# Binder variants against a DUF3168 domain-containing protein

The target is a DUF3168 domain-containing protein: MTRVLADILPAVRGWLDANMAGVLVRDNVPAKWTPAQGSLLTVADDSGPAHWPVKSQHMLRLTAYAAGRDDAVRIATVAAGKLAESNPRPPGVANIKGGDMGGVLDGRDKATGAMFASVLLTAQARTVEV

The starting minibinder: QMKNELRRILSDEHKDMLEEVKKYDLSAKYRKKVIKLQLKLMDIALDVDTYNSKKIMDEKLEEHKSILDDIRDVLEEAAQ

Modelled complex:
């Protein structure tokens, strides 16, 4: 048996897909996507410190893209709030520390013309045996 | 909200324990014992979704404290 760090991103993405009605949830901005197609939420794991071989921290970056800034901010903050209060948690996630809403980063994405808003959350996971 | 409060308490207790363990220079034998107990703490945290009454949550919190005491006992033994 080999102990490995958890990859929580598929579970978090699936959870958000199930809980963010009307929003496309992906790991990245799809090719040729534009805000005219609707709203998009991307989920990334920016990593974090590990207490090997027991647990790891995962800085989750939730970024919403929309035609307007207010919608992008609303989508990102709602996604972060839902995830922080989730019960049950996404599979394999032991705890989620809420993001600081005053730390919402917003701007304009030149590649797509969309407005974006990004929120960070810390999640904690147990290592797994494979 | 009770489940999420429990998750926060367990996370804080785990953090405090990690800081305490750092104070010891553990042999491989004792490090292995501590890691096994630390993994049990994480199992309790992962299973919070299944704790469907206050009574069960209280029992799991006591189990968590008992495992923390076991870790302290290992550390004290290692320091002799």
């Amino acid at each position: 048996m080999t102990r490995v760090l958890a990859d929580i991103l598929p579970a978090v993405r699936g959870w958000l897909d199930a809980n963010m009605a009307g929003v496309l949830v992906r790991d990245n901005v799809p090719a040729k996507w534009t805000p005219a197609q609707g709203s998009l939420l991307t989920v990334a794991d920016d990593s974090g410190p590990a207490h090997w071989p027991v647990k790891s921290q995962h800085m989750l970056r939730l970024t919403a893209y929309a035609a307007g800034r207010d919608d992008a901010v609303r989508i990102a903050t709602v996604a972060a709030g839902k995830l922080a209060e989730s019960n049950p948690r996404p599979p394999g996630v032991a705890n989620i520390k809420g993001g600081d809403m005053g730390g919402v980063l917003d701007g304009r994405d030149k590649a797509t013309g969309a407005m974006f808003a990004s929120v960070l959350l810390t999640a904690q996971a147990r290592t797994v045996e494979v | 909200q009770m489940k999420n409060e429990l998750r926060r308490i367990l996370s804080d207790e785990h953090k405090d324990m990690l800081e305490e363990v750092k104070k010891y220079d553990l042999s491989a034998k004792y490090r292995k014992k501590v890691i096994k107990l630390q993994l049990k703490l994480m199992d309790i945290a992962l299973d919070v979704d299944t704790y469907n009454s206050k009574k069960i949550m209280d029992e799991k919190l006591e189990e968590h404290k008992s495992i923390l005491d076991d870790i302290r006992d290992v550390l004290e033994e290692a320091a002799q």

All structures and binding effects described here come from computation rather than experiment.

## H14Y/L18M

What do H14Y/L18M do in the binder's first helix? The modelled interaction gets weaker, so the starting sequence remains the working design. There, His14 rests against the target's Lys55 and Leu18 against its His51. The variant cannot be placed reliably on the target, leaving unclear which edit does the harm.

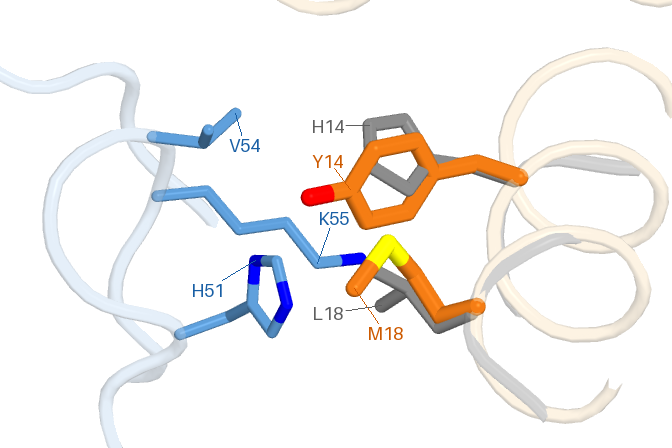
H14Y/L18M laid onto the earlier pose, with old side chains gray, new ones orange, and target His51, Val54 and Lys55 blue. Dashes in these pictures mark polar contacts in a single prediction; the description keeps to bonds found in a majority of the models.

## R8D

Does reversing a charge with R8D help? It weakens the modelled interaction and is set aside. Arg8, in the binder's first helix, only grazes the target's Asn95, and no dependable binding geometry emerges with aspartate. So faint a contact does not explain the loss.

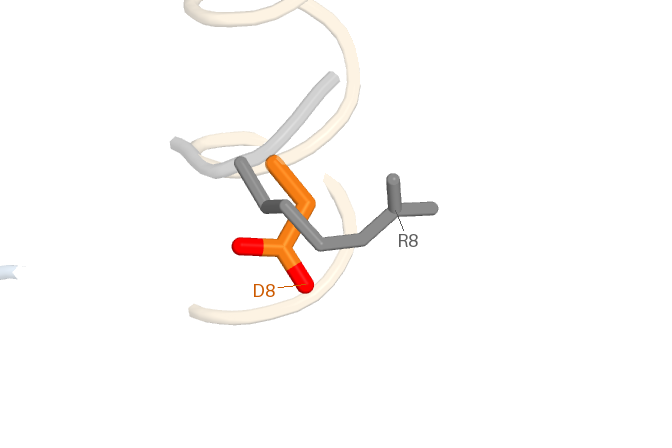
R8D superimposed on the earlier pose, with no target residue near enough to draw.

## L18S

What happens when L18S trades a bulky hydrophobic side chain for a small polar one? The modelled interaction gets much stronger, and this variant becomes the working design. Leucine lay against the target's His51, whereas serine just brushes that residue and Lys55. Perhaps leucine crowds these polar neighbors or keeps water from them, but no new bond accounts for the gain.

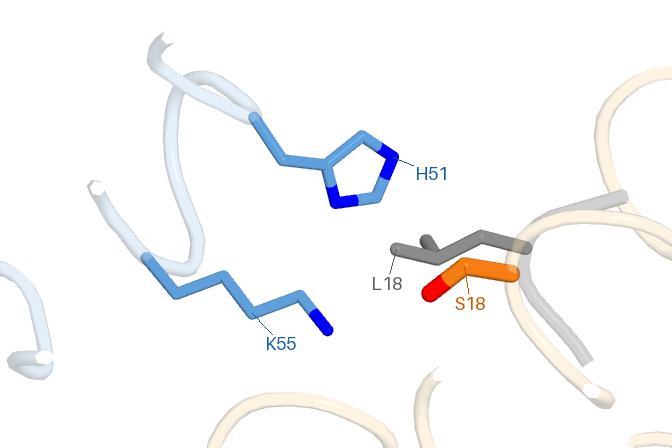
L18S beside target His51 and Lys55.

## Q1H/N4W/S11Y/S18Q

How does the binder take Q1H/N4W/S11Y/S18Q? Its modelled interaction is far weaker, and none of the edits is kept. In the working design, Asn4 hydrogen-bonds to the backbone of target Glu85 and Ser86, and Ser11 to target Gln124, while binder Gln1 and Ser18 make only glancing contact. Large rings could disrupt those bonds, though the variant has no trustworthy placement to confirm this.

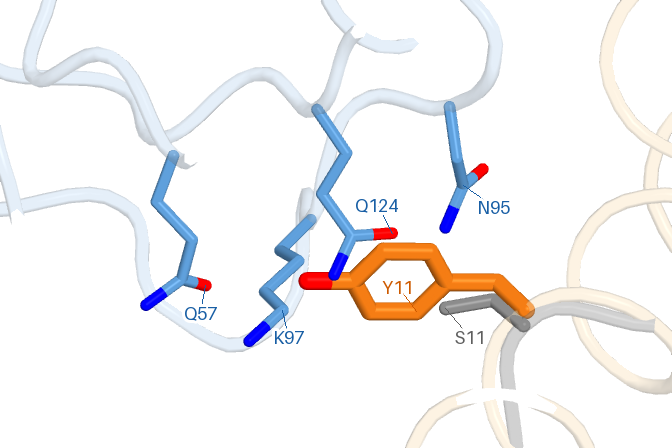
S11Y from this variant, overlaid on the earlier pose near target Gln57, Asn95, Lys97 and Gln124.

## K15A/L39A

What comes of trimming a side chain on each helix with K15A/L39A? A much weaker modelled interaction, so the working design stands. Binder Lys15 hardly reaches the target's Lys55, but Leu39, on the second helix, nestles against target Arg3, Val54 and Arg126. Losing that packing is a plausible cause, although the edits come together and the variant's position is uncertain.

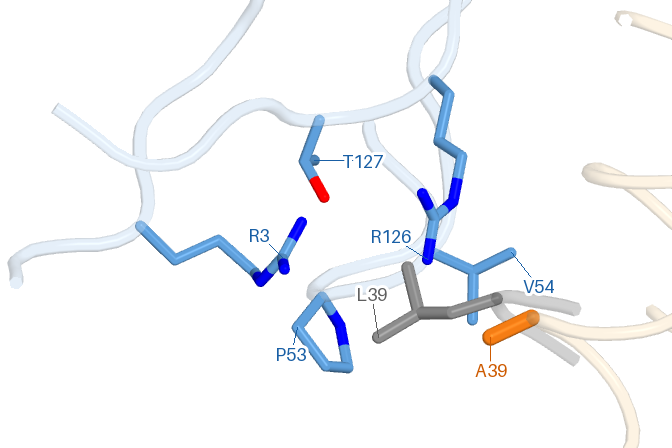
L39A with target Arg3, Pro53, Val54, Arg126 and Thr127.

## S11Y

And S11Y by itself? The modelled interaction weakens sharply, and serine stays. Its short side chain hydrogen-bonds to the target's Gln124, whereas the tyrosine variant finds no convincing fit. Tyrosine also has a hydroxyl, but carries it on a rigid ring that probably does not fit here. This edit could be enough to explain the loss with Q1H/N4W/S11Y/S18Q.

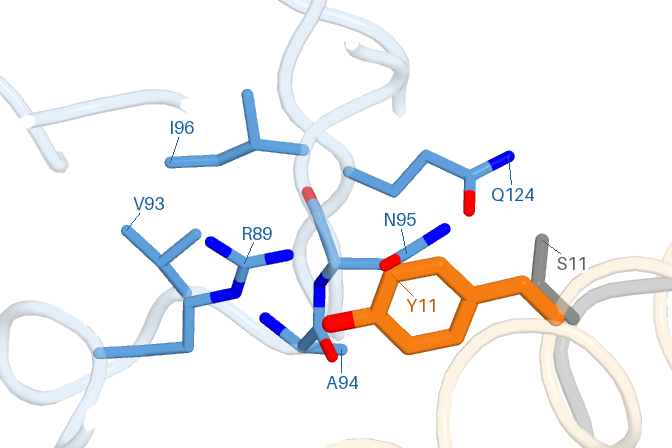
S11Y laid onto the earlier pose, with target residues including Ala94, Asn95 and Gln124.

## Q38F

How does an aromatic ring fare on the second helix, in Q38F? The modelled interaction becomes far weaker, and the edit is dropped. Binder Gln38 leans on the target's Val54, a seemingly natural partner for a hydrophobic group. Yet the variant has no reliable pose, suggesting that the ring's shape outweighs its hydrophobic appeal.

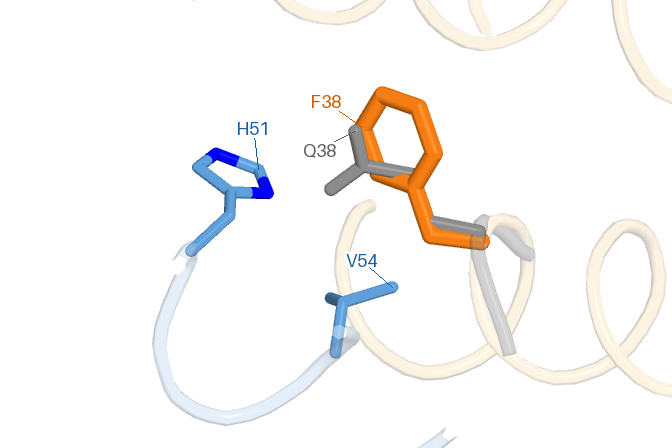
Q38F overlaid on the earlier pose beside target His51 and Val54.

## S18A

What if S18A removes just a hydroxyl? The modelled interaction gets much weaker, so serine is retained. It only skims the target's His51 and Lys55, and the alanine variant cannot be positioned with confidence, so contacts leave the size of the loss unexplained. Since both leucine and alanine do much worse than serine, polarity may matter more here than smallness.

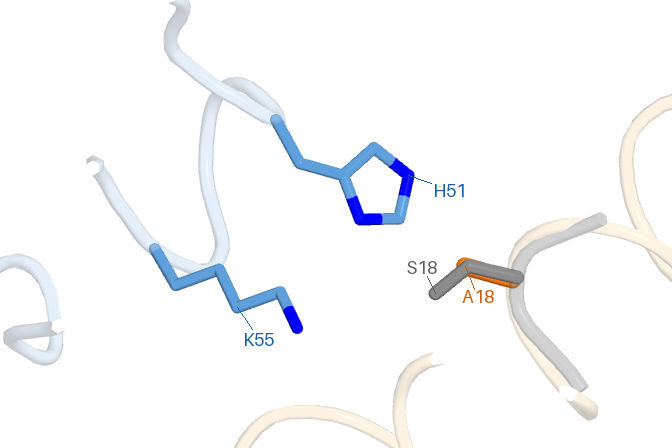
S18A near target His51 and Lys55.

## Q1S/K15D

Where do Q1S/K15D take the design? To a stronger modelled interaction, and both edits enter the working design. Binder residue 1 grazes target Asn87 before and after. At position 15, however, a lysine that brushed the like-charged target Lys55 gives way to an aspartate, which forms salt bridges with target Lys55 and Lys97 and a hydrogen bond to Gln124.

Elsewhere, binder Ser18 settles against target His51, while binder Leu46 loses contact with target Val93. Pairing opposite charges is the likeliest source of the gain, though K15D is not tested alone.

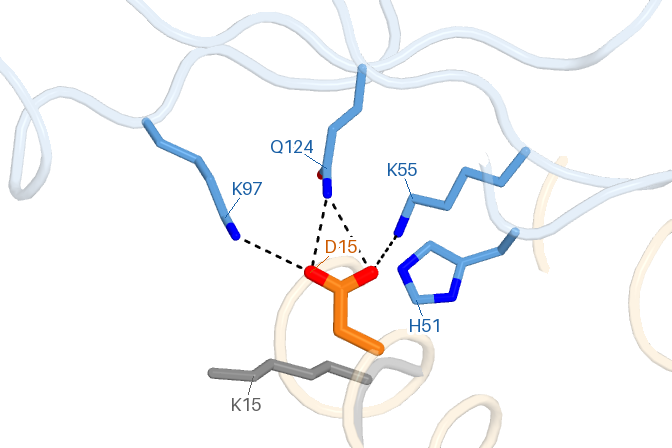
K15D with target His51, Lys55, Lys97 and Gln124.

## S11T/M42R

What follows from S11T/M42R? The modelled interaction is much weaker, and neither edit survives. In the working design, Ser11 hydrogen-bonds to target Asn95 and Gln124 and, through backbone, Lys55, while Met42 lies against target Lys55 and Arg126. Threonine's branch might crowd the first site, and arginine might be repelled at the second. With no dependable structure for the variant, both remain guesses.

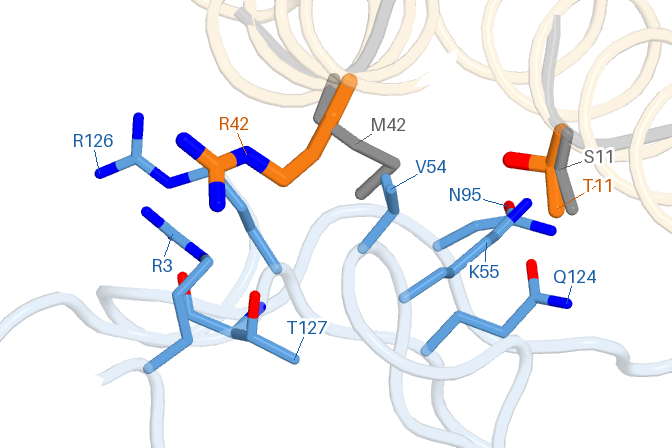
S11T/M42R on the earlier pose, with target residues including Lys55, Asn95, Gln124 and Arg126.

## R7Y/L39D

Do R7Y/L39D improve matters? They make the modelled interaction weaker and are left behind. Binder Tyr7 keeps arginine's hydrogen bond to target Asn87 and removes a positive charge from beside target Arg89. Binder Asp39 exchanges leucine's packing for salt bridges with target Arg3 and Arg126, plus a backbone hydrogen bond with the latter.

These look like gains, but position 39 no longer covers target Val54, and binder Asn4 loses its bond to the backbone of target Ser86. New salt bridges may not repay such losses, since charged groups must shed water to pair.

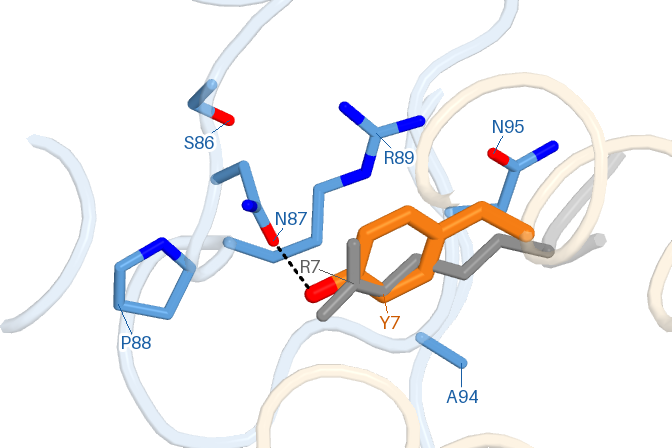
R7Y among target residues including Ser86, Asn87 and Arg89.

## Q38W/L39I

What about editing two neighbors, with Q38W/L39I? The modelled interaction weakens greatly, leaving the working design as it is. Binder Trp38 reaches target Pro53 as well as Val54, and binder Val21, Arg31 and Val34 now meet target Trp52. Meanwhile, binder Ile39 lacks leucine's contact with target Arg126, Asp15 loses its bond to target Gln124, and Ile35 leaves target Val54. The large ring may shift the binder away from more valuable contacts, though isoleucine could share the blame.

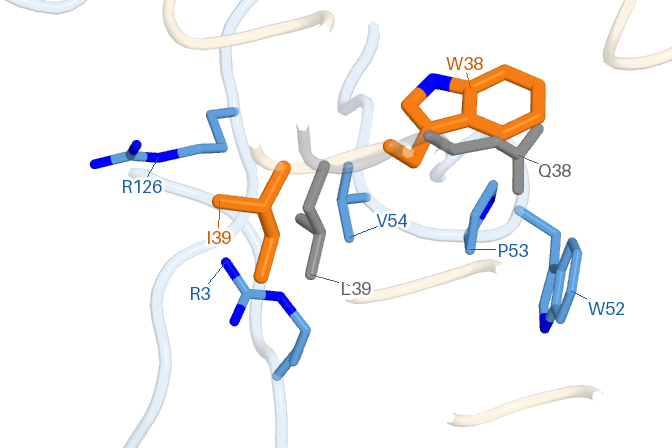
Q38W/L39I with target Arg3, Trp52, Pro53, Val54 and Arg126.

## R8I/L39Q

Which way do R8I/L39Q tip the balance? The modelled interaction stays about the same, and the edits are not adopted. Binder Ile8, like arginine, scarcely touches target Asn95. Binder Gln39 still rests on target Val54, but replaces packing against target Arg3 and Arg126 with hydrogen bonds to Arg126. Binder Ile35 also loses its Val54 contact. The polar gains may roughly offset the lost packing.

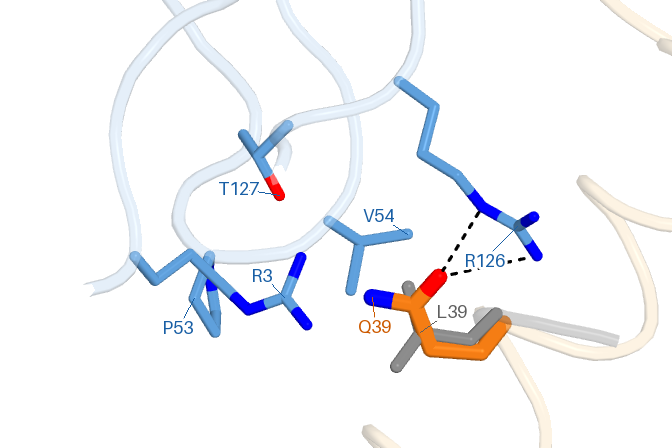
L39Q beside target Arg3, Pro53, Val54, Arg126 and Thr127.

## R8Q/M42Q

How do the two glutamines of R8Q/M42Q perform? The modelled interaction comes out weaker, and both are discarded. Binder Gln8 turns a faint contact with target Asn95 into a hydrogen bond. Binder Gln42 keeps methionine's contacts with target Lys55 and Arg126 and bonds to the backbone of Ala125. The contacts offer no clear explanation, but burying an amide in place of methionine may cost more than its bond returns.

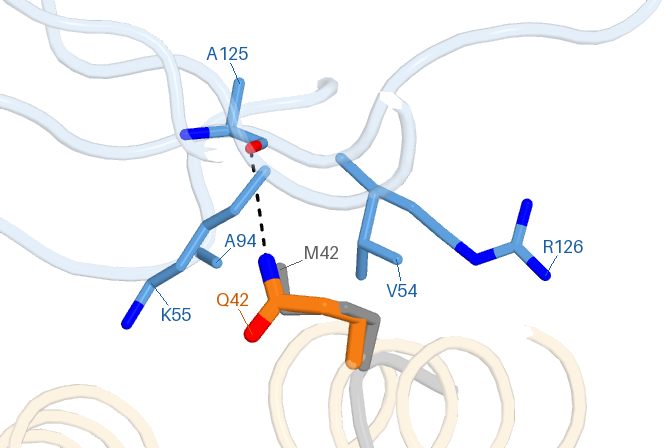
M42Q with target Val54, Lys55, Ala94, Ala125 and Arg126.

## N4Q/E19R/L39I/L46F

What is the effect of N4Q/E19R/L39I/L46F, spread across both helices? A far weaker modelled interaction, so nothing carries forward. In the working design, Asn4 bonds to target Arg89 and the Glu85 and Ser86 backbone, and Glu19 skims target His51. Binder Leu39 sits against target Arg3, Val54 and Arg126, and Leu46 against target Gly92, Ala94 and Arg126. Several close fits may be disturbed, but the variant has no credible placement and no edit can be singled out.

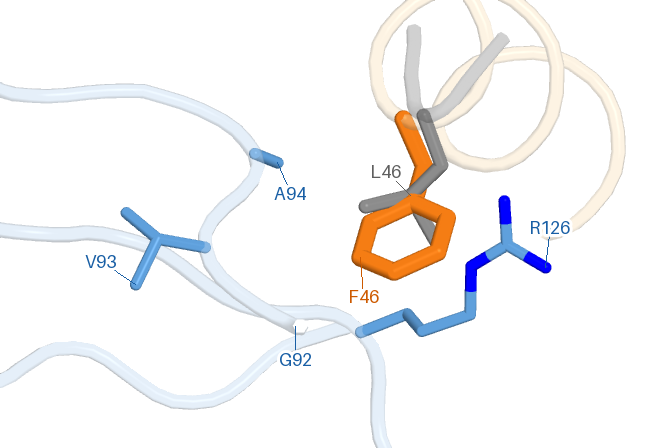
L46F near target Gly92, Val93, Ala94 and Arg126.

## R8D/S11D/S18E/Q38L

What do three acids and a leucine bring, in R8D/S11D/S18E/Q38L? The modelled interaction gets stronger, and all four edits join the working design. Binder Asp8 hydrogen-bonds to target Asn95, which arginine only grazed. Binder Asp11 keeps serine's bond to Asn95, gives up the one to target Gln124, and forms salt bridges with target Lys55 and Lys97.

The binder's Asp12 now pairs with Lys97 too, as its Asp15 releases Lys97 and Gln124. Binder Glu18 and Leu38 preserve the packing on target His51 and Val54, respectively. An acidic helix face plausibly suits the target's lysines, but no single edit earns the credit. R8D alone was unfavorable earlier, so it either depends on its surroundings or is carried by its companions.

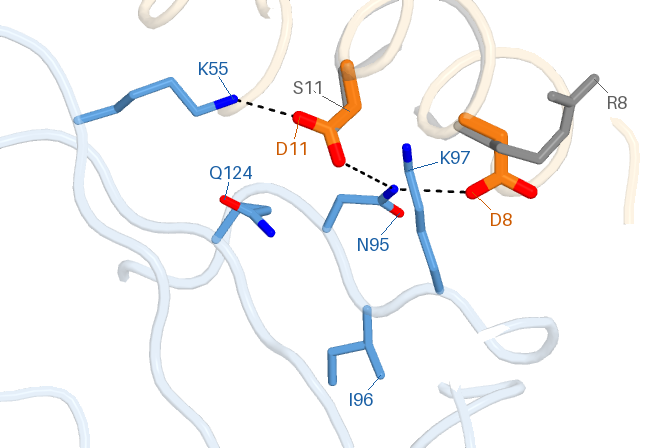
R8D/S11D with target Lys55, Asn95, Ile96, Lys97 and Gln124.

## K3N/H14Y/E18Q/L41A

How do K3N/H14Y/E18Q/L41A compare? They weaken the modelled interaction and are not kept. Binder Asn3 retains the contact with target Asn87, Tyr14 touches target Val54 in addition to Lys55, and Gln18 adds a bond to the backbone of target His51. Binder position 41 has no steady target contact either way.

Binder Met42 gains packing on target Val54, while Asp11 loses packing on target Asn95. These changes do not clearly explain the result; losing a negative charge or some internal support from Leu41 might contribute.

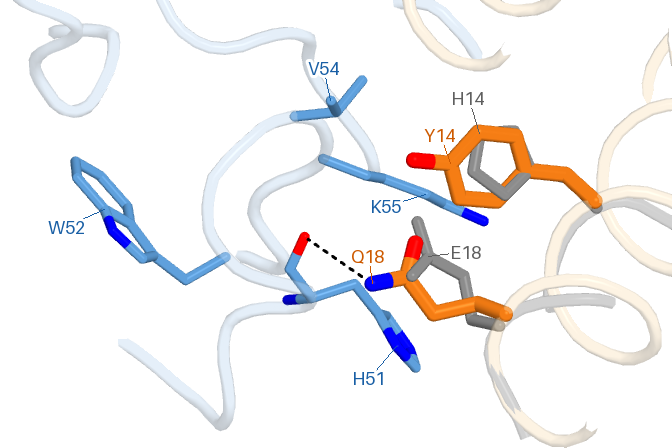
H14Y/E18Q beside target His51, Trp52, Val54 and Lys55.

## D11E/D12H

What happens with D11E/D12H? The modelled interaction is essentially unchanged, and the working design keeps its aspartates. Both positions lose their salt bridges, and binder His12 has no steady partner. Binder Glu11, however, hydrogen-bonds to target Asn95 and Gln124 and still lies against Lys97, which may compensate.

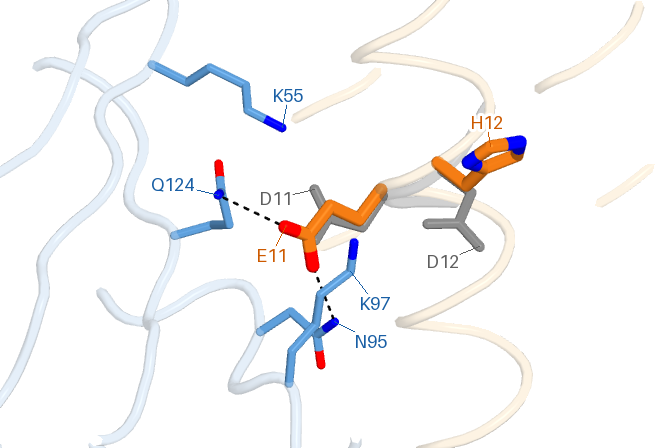
D11E/D12H with target Lys55, Asn95, Lys97 and Gln124.

## D11S

What does a return to serine, D11S, do? The modelled interaction holds about level, so Asp11 stays. Serine keeps the hydrogen bond to target Asn95 but forfeits the salt bridges. Binder Asp15 regains target Lys97 and Gln124, and binder Arg7 adds a backbone hydrogen bond with Asn95. Neighbors apparently cover for one another, suggesting that the gain from R8D/S11D/S18E/Q38L does not require Asp11.

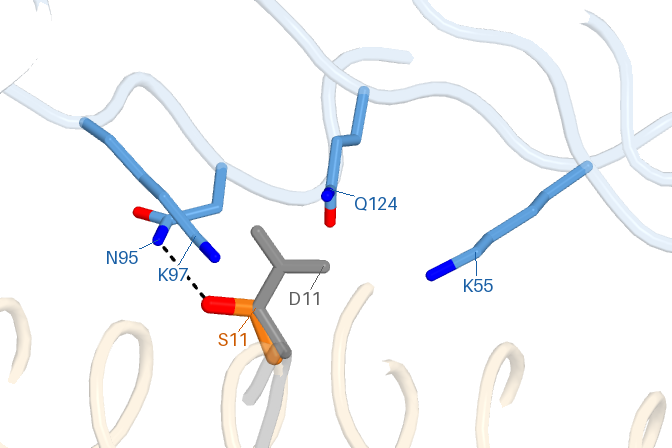
D11S near target Lys55, Asn95, Lys97 and Gln124.

## The final design and what the target favors

The best design overall carries Q1S/R8D/S11D/K15D/L18E/Q38L relative to the start. Its modelled interaction is much stronger than the starting design's, and its interface is predicted with confidence.

Its sequence is: SMKNELRDILDDEHDDMEEEVKKYDLSAKYRKKVIKLLLKLMDIALDVDTYNSKKIMDEKLEEHKSILDDIRDVLEEAAQ

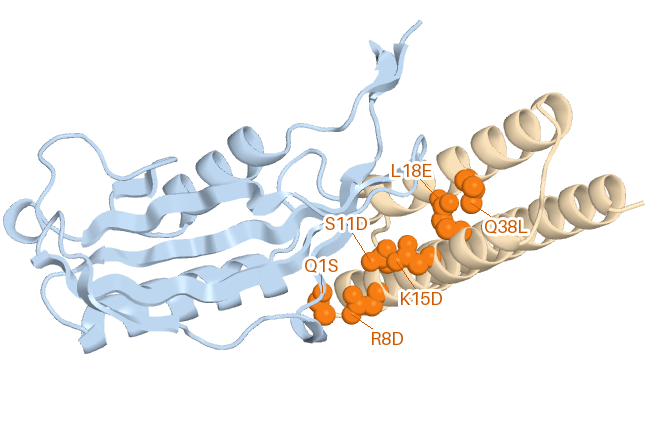
The whole final complex, with the target pale blue, the binder pale orange and side chains that differ from the start as orange spheres.

So what does this target want? On the binder's first helix, the predictions favor a polar, acidic face, with aspartates at 8, 11, 12 and 15 sharing the target's Lys55, Asn95 and Lys97. Not every salt bridge is needed: position 11 does about as well with serine, or with glutamate alongside His12. Position 18, beside target His51, prefers serine to leucine or alanine and accommodates glutamate. Binder Asn4 and Arg7 supply hydrogen bonds around target Glu85 to Arg89, and binder His14 rests on target Lys55.

On the second helix, the predictions favor nonaromatic hydrophobic side chains. Ile35, Leu38 and Leu39 cover target Pro53 and Val54, while Leu39, Met42 and Leu46 surround target Arg126, which pairs with binder Asp43. Glutamine at 39 appears tolerable.

The predictions argue most directly against tyrosine at binder position 11, phenylalanine at 38, and leucine or alanine at 18. With less certainty, because the edits come in groups, they also disfavor tryptophan at 38, alanine, aspartate or isoleucine at 39, and arginine or glutamine at 42. Added contacts alone do not ensure a stronger modelled interaction, so each should be weighed against what it displaces.